# Designing a minibinder against itaconyl-CoA hydratase

Our target was itaconyl-CoA hydratase.

Target sequence: MSPGLPHGYRRIGEDRIRESVGLSYQELTPGMTIEHRPGRTVTDVDNLLGVALSGNVAPIHTDAHYSSQTQWGRILVCSGVTLNLVAGMTVRSISGLTTANLAVEQARFTAPVHIGDTLYAETKILNRRDSESRPDTGVITCHTTAHNQDNISVLAFTRTFLVPLDADAARDATHY

Starting minibinder: SVDIDFDLLLFILLYFFNLSFLSQEELEAAVKDNDSNRDDDDEIEEGTFSMSLARDSDGEVKIRVRANNVQFF

Predicted structure:
């Protein structure tokens, strides 16, 4: 008798298990809230990469001396960096099996983020239905919120995305 | 003091929407799923933005962006 599988793994041979990425359509249950872990500390490198990729050289994001003289008192992390870090925190559970994103809706930045802040996020599954146009596909709507180490909300958004109805078939097709 | 944050749009395009991996047929299917799931409302809540797959006036599928007085940091 073999030992039971570790949580988040599937057996693919006698002495071989594989990590599972992304919850299945059946596991993305409306009404469920998923608390994402680990939390994510925002570093100056994160913000610098955001500036480099976007070309957003506004001094509030790049110049600490300038920023010290504003109402904020210090550099603000670019809102795009915050959104991308939070979205990335959801990949292991929410979006790991996503085949397409359809919408981001009612997105709101609710407080500034500073270098050194740690972000925590959670996602509530709002709706799950079969695709009208694709017989092997489901449609998920969910709401993600993020807060910092002081429990101050920094971001909220709703998204709609596609997932396969048969997660194991999709994983096998791509050797996942 | 509300400006459109182009790095936000670029990050959404590059990291959140995977349009470069969808064929035209897949885009058409995705728009159908999004249109049937959407309330047809001309107004968007103040302080928010939305991005969704939608058809333009020429019938082409594109990302539609709406914003109402968004605060960017």

Every structure and binding outcome here was predicted by computer, not measured.

## 1. G47L

We began with G47L, which was predicted to bind worse. The binder's Gly47, in its strand, had only grazed target Ala107 and Arg108. With leucine, no reliable pose emerged. Perhaps the site needed glycine's small size or flexibility, but the contacts couldn't tell us.

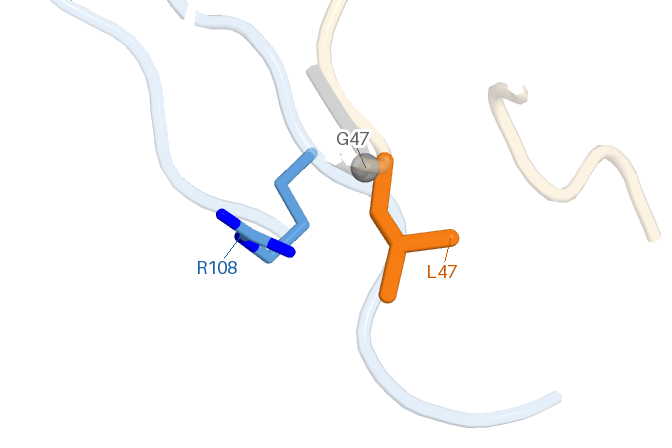
G47L near target Arg108, with the old side chain gray, the new one orange and target residues blue. Here and below, any dashes link polar atoms that lie close in one sampled model; the text follows the consensus of the predictions, so the two can differ.

## 2. D33E

The D33E variant showed improved predicted binding. In the binder's second helix, Asp33 had hydrogen-bonded to the target's loop from Ser131 to Ser133. Glutamate kept much of that, touched target Leu102 and added a salt bridge to target Arg129. Its extra methylene probably brought the charge within reach. This became our template, the design carrying the next substitutions.

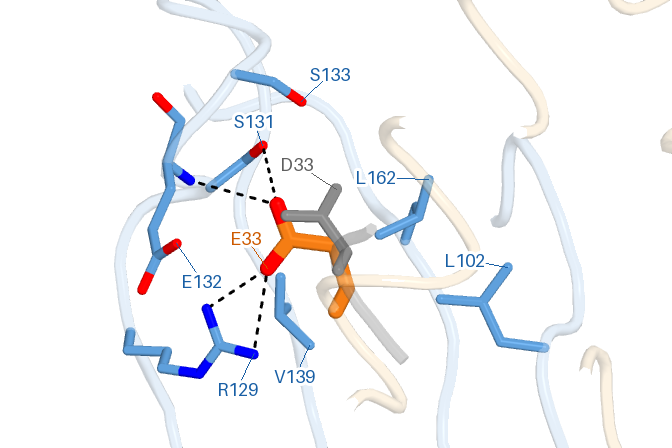
D33E with target Leu102, Arg129, Ser131, Glu132 and Ser133.

## 3. F11D

All told, F11D bound far more weakly in the prediction. Phe11, in the binder's first helix, had rested against target Leu83, Asn84 and Val104. Aspartate lay against target Ser54 instead, and the pose shifted. A small, charged group was presumably a poor cover for that largely hydrophobic patch.

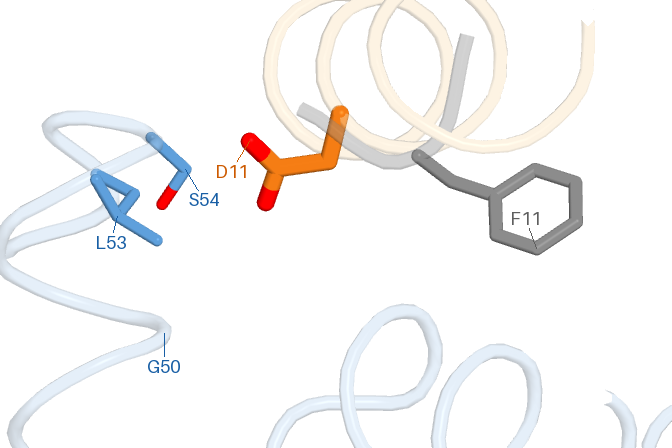
F11D with target Gly50, Leu53 and Ser54, the old binder laid onto the new pose.

## 4. V2S+A30L+F73Y

Relative to the template, V2S+A30L+F73Y raised predicted affinity. Binder position 2 made no lasting contact either way. Ala30 had only brushed target Leu102, whereas leucine packed against Leu102, Arg134 and Leu162, plausibly burying more nonpolar surface. At the binder's C-terminus, Tyr73 kept most of phenylalanine's contacts, trading target Thr110 for Trp72. We couldn't divide the credit, and all three substitutions entered the template.

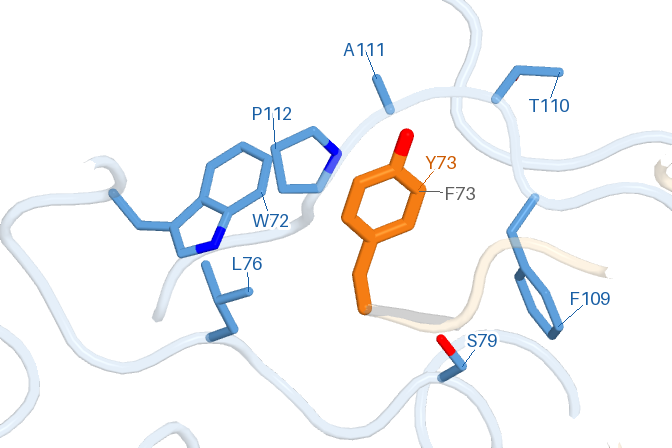
F73Y with target Trp72, Leu76, Phe109, Ala111 and Pro112.

## 5. N18Q+N34T+E46N+T48W

N18Q+N34T+E46N+T48W was, by prediction, a worse binder. Binder positions 18 and 34 lost their hydrogen bonds to the backbone of target Thr99 and Leu102, respectively. Asn46 kept the backbone bond to target Arg108. Thr48 had lain along target Gln106, Ala107 and Arg108, but the bulkier tryptophan packed only against Gln106. Any of those losses could have mattered.

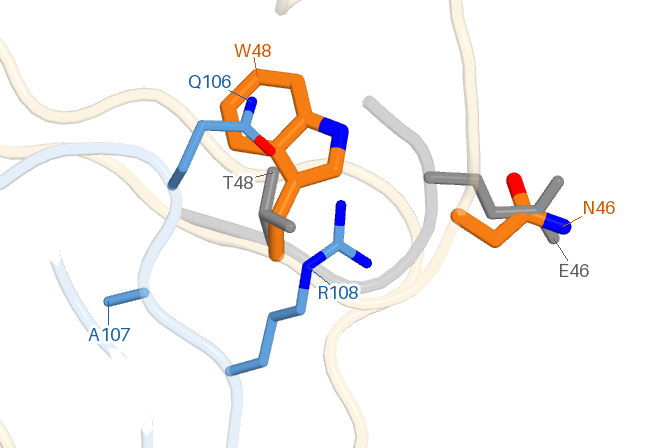
T48W and E46N with target Gln106, Ala107 and Arg108.

## 6. N18L+E33M+Q71P

The N18L+E33M+Q71P variant showed sharply reduced predicted binding. With no dependable pose, we had only chemistry to go on. Leucine couldn't supply binder Asn18's hydrogen bond to target Thr99, nor methionine Glu33's salt bridge to target Arg129. Proline may also have constrained the binder's tail, where Gln71 had skimmed target Phe109.

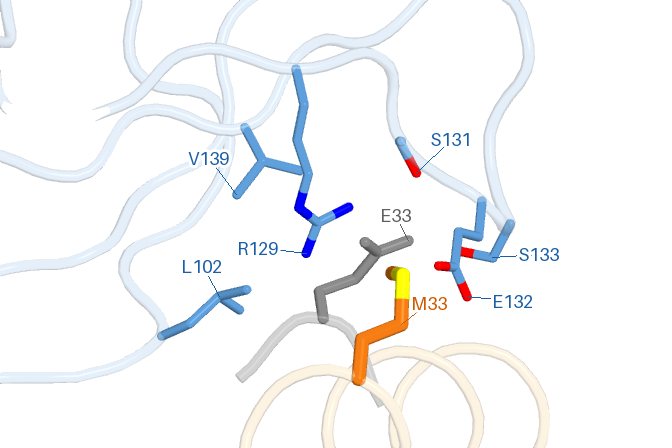
E33M with target Arg129, Ser131, Glu132 and Ser133, the variant laid onto the earlier design's pose.

## 7. L22F

On balance, L22F bound more weakly in the model. Leu22, in a binder loop, had scarcely reached target Arg134, while phenylalanine packed against target Ala100. However, binder Tyr15 lost a hydrogen bond to target Asn101 and its packing on Val104, and binder Glu33 left target Val139. The new contact apparently didn't repay those losses.

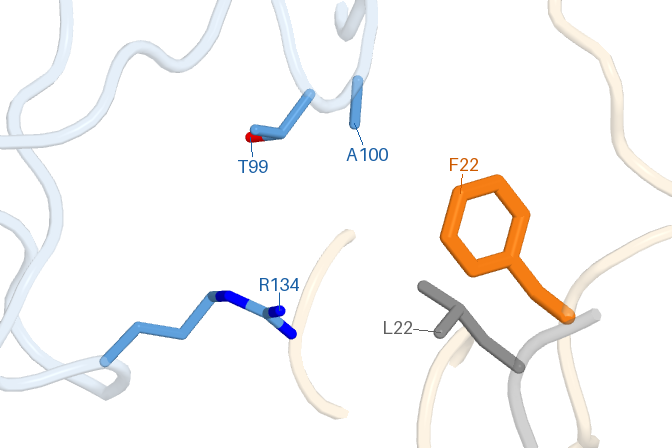
L22F with target Thr99, Ala100 and Arg134.

## 8. D7V+A29L+E33P+Y73W

Against the template, D7V+A29L+E33P+Y73W greatly lowered predicted affinity. Binder Trp73 kept tyrosine's contacts, and Leu29 gained a backbone hydrogen bond to target Ser133. But Val7 lost aspartate's contact with target Gly80, and Pro33 gave up glutamate's entire network. Proline, uncharged and disruptive in helices, was the likeliest culprit.

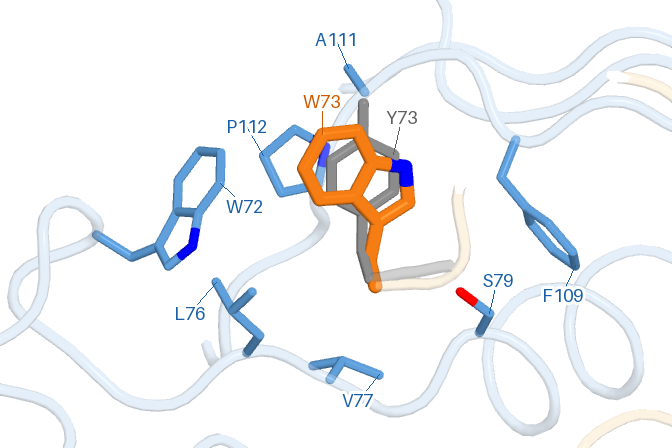
Y73W with target Trp72, Leu76, Phe109 and Pro112.

## 9. F16L+N34K+F72M

The prediction marked F16L+N34K+F72M as a poorer binder. The binder's Phe16 had spanned target Asn101, Leu102 and Ala103, while the smaller leucine reached only Asn101. Lys34 exchanged a hydrogen bond to target Leu102 for a salt bridge with Glu105, and Met72 stayed against target Phe109. The new bridge may not have offset the lost aromatic coverage.

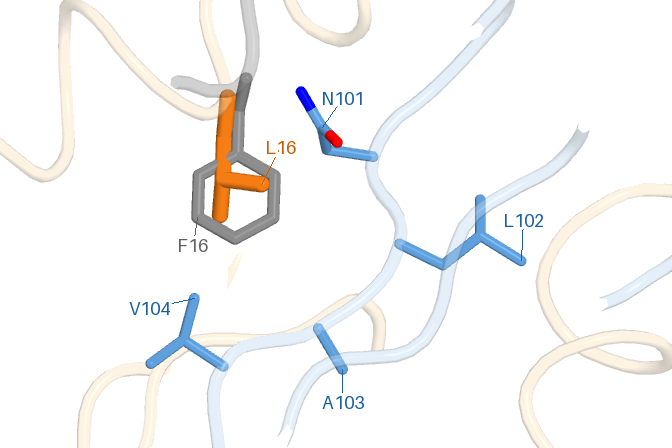
F16L with target Asn101, Leu102, Ala103 and Val104.

## 10. A29S+E33Q+F72M

The A29S+E33Q+F72M variant showed reduced predicted binding. Binder position 29 remained peripheral, and Met72 again kept the contact with target Phe109. Gln33 still hydrogen-bonded to target Arg129, but lost the salt bridge and the bonds to the Ser131 loop. Since glutamine is nearly glutamate's shape, this suggested that charge mattered.

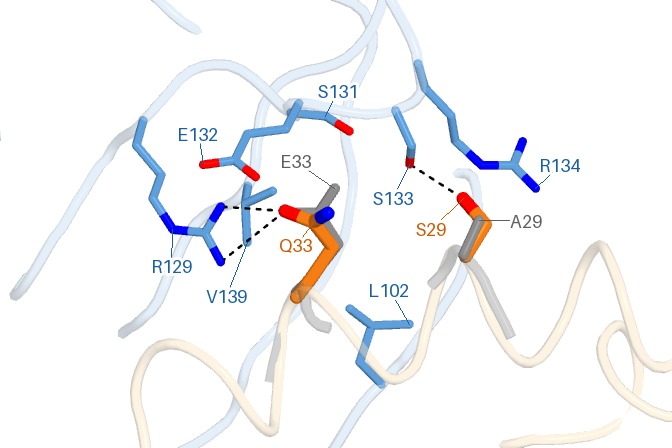
E33Q and A29S with target Arg129, Ser131, Ser133 and Arg134.

## 11. L8F+L30A+E33D

Taken together, L8F+L30A+E33D was expected to bind more weakly. Binder Phe8 packed on target Gly80, which leucine had only grazed. The other two substitutions restored starting residues: Ala30 lost the packing against target Leu102, Arg134 and Leu162, and Asp33 lost the Arg129 salt bridge. Both positions seemed to need the longer reach.

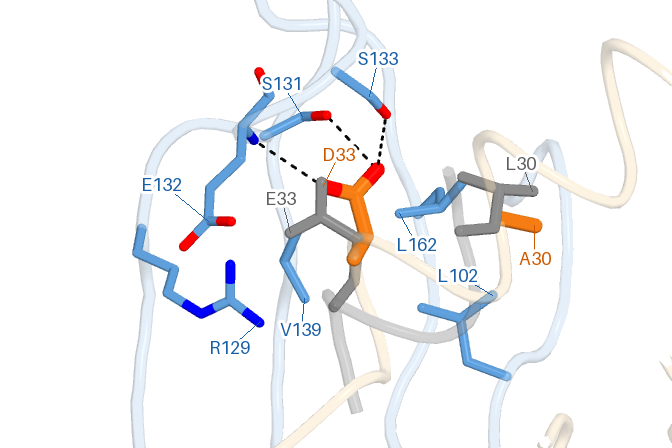
E33D and L30A with target Leu102, Arg129, Ser131 and Leu162.

## 12. L8R+N18S+A29Q+T48A

With the template as baseline, L8R+N18S+A29Q+T48A lowered predicted affinity. Binder positions 8 and 29 remained marginal. Ser18 lost the bond to target Thr99, and Ala48 packed only on target Gln106, as tryptophan had. Threonine's branched shape may have suited that strand better than either, though neither was tested alone.

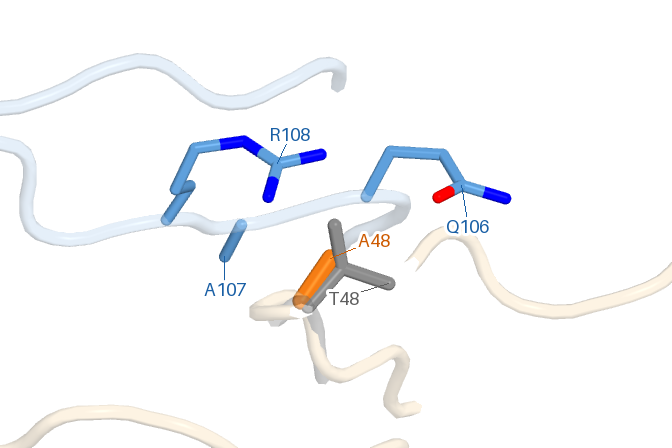
T48A with target Gln106, Ala107 and Arg108.

## 13. L22V+A29Q+E33K+F72E

L22V+A29Q+E33K+F72E was predicted to be a much worse binder. Binder Val22 and Gln29 made only glancing contacts, like their predecessors. Lys33 lost glutamate's network, plausibly repelled by target Arg129. Glu72 lay against target Ser79, abandoning the Phe109 ring that phenylalanine and methionine had both covered.

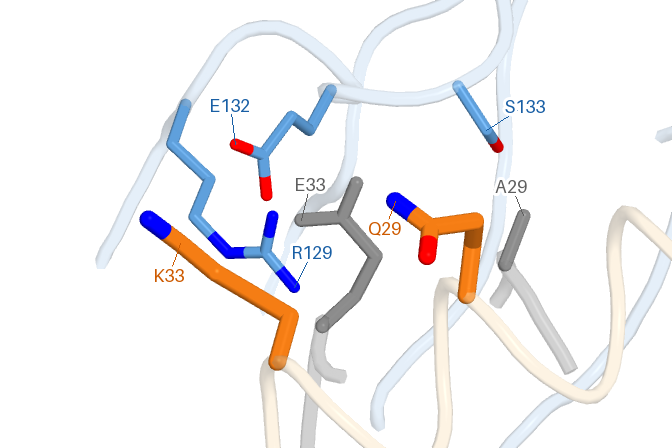
E33K and A29Q with target Arg129, Glu132 and Ser133, the old binder laid onto the new pose.

## 14. D7N+A29L+N34L+Q71I

The D7N+A29L+N34L+Q71I variant showed essentially unchanged predicted binding. Binder Asn7 added a hydrogen bond to target Ser54, Leu29 settled against target Ser133, and Ile71 stayed peripheral. Leu34 traded its hydrogen bond for wider packing on target Leu102, Ala103 and Thr160, while binder Leu30 lost target Leu162. Gains and losses perhaps cancelled, and we kept the template.

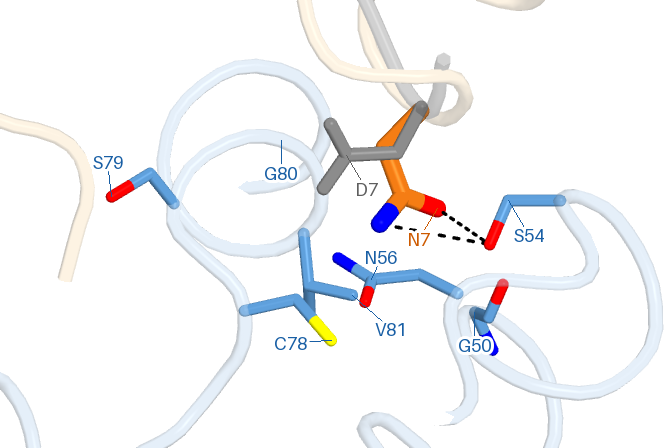
D7N with target Ser54, Asn56 and Gly80.

## 15. N34M

All told, N34M bound about the same in the prediction. The binder's Met34 still packed on target Leu102, without asparagine's hydrogen bond to its backbone. That bond therefore looked dispensable, at least with a hydrophobic replacement. The template stayed.

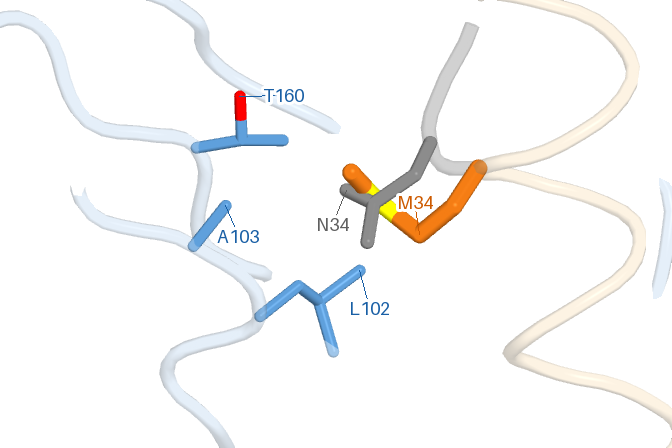
N34M with target Leu102, Ala103 and Thr160.

## 16. L22F+N34M+N37D+S52A

Compared with the template, L22F+N34M+N37D+S52A raised predicted affinity. Binder Asn37 had made no steady contact, but aspartate joined Glu33 in salt-bridging target Arg129. Phe22 now packed against target Ala100, Arg134 and Leu162, and Met34 stayed on Leu102. Ala52 added target Glu105 to serine's contact with Ala103, and binder Glu26 regained a salt bridge to target Arg134.

Remember that, alone, L22F had been predicted to hurt and N34M to change little. The added acid was an attractive explanation, but the substitutions may have worked together. All four were kept.

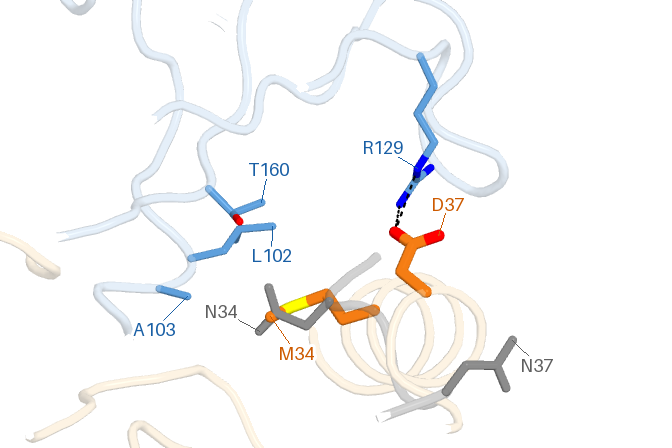
N34M and N37D with target Leu102, Ala103, Arg129 and Thr160.

## What this target wants

Design 16 was the best overall, predicted to bind far better than the start, with a confidently modelled interface. It carried V2S+L22F+A30L+D33E+N34M+N37D+S52A+F73Y.

Final sequence: SSDIDFDLLLFILLYFFNLSFFSQEELEALVKEMDSDRDDDDEIEEGTFSMALARDSDGEVKIRVRANNVQFY

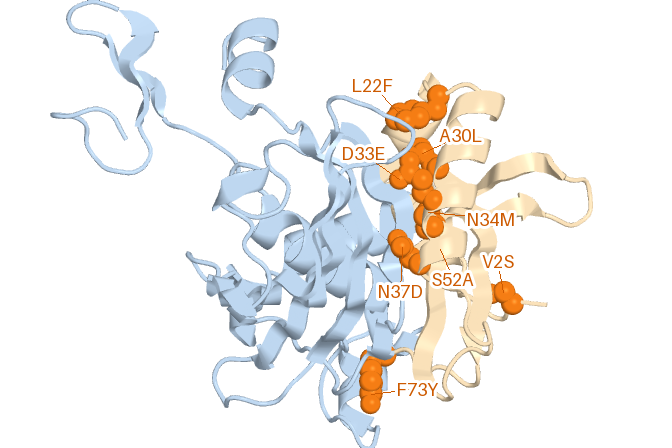
The final complex, target pale blue and binder pale orange, with side chains that differ from the start as orange spheres.

So what did the predictions favor? First, acids facing target Arg129: glutamate at binder position 33, which also held the Ser131 loop, and probably aspartate at 37.

Second, they favored hydrophobic cover. Binder Phe11 lay over target Leu83 and Val104, Tyr15 and Phe16 around target Asn101, and Leu30 against target Leu162. Phe22 joined that last patch, though it was favored only in combination. In the binder's tail, Phe72 and an aromatic at 73 covered target Phe109.

Third, the favored designs kept binder Phe49, Met51 and Leu53 paired backbone to backbone with target Ala107, Val104 and Leu102, along with compact Thr48 and the hydrogen-bonding Asn18. Binder position 34 tolerated asparagine or methionine.

The predictions argued against aspartate at binder position 11, leucine at 47, and shortening, neutralizing or reversing the charge of Glu33. Where substitutions came in groups, those preferences remained inferences.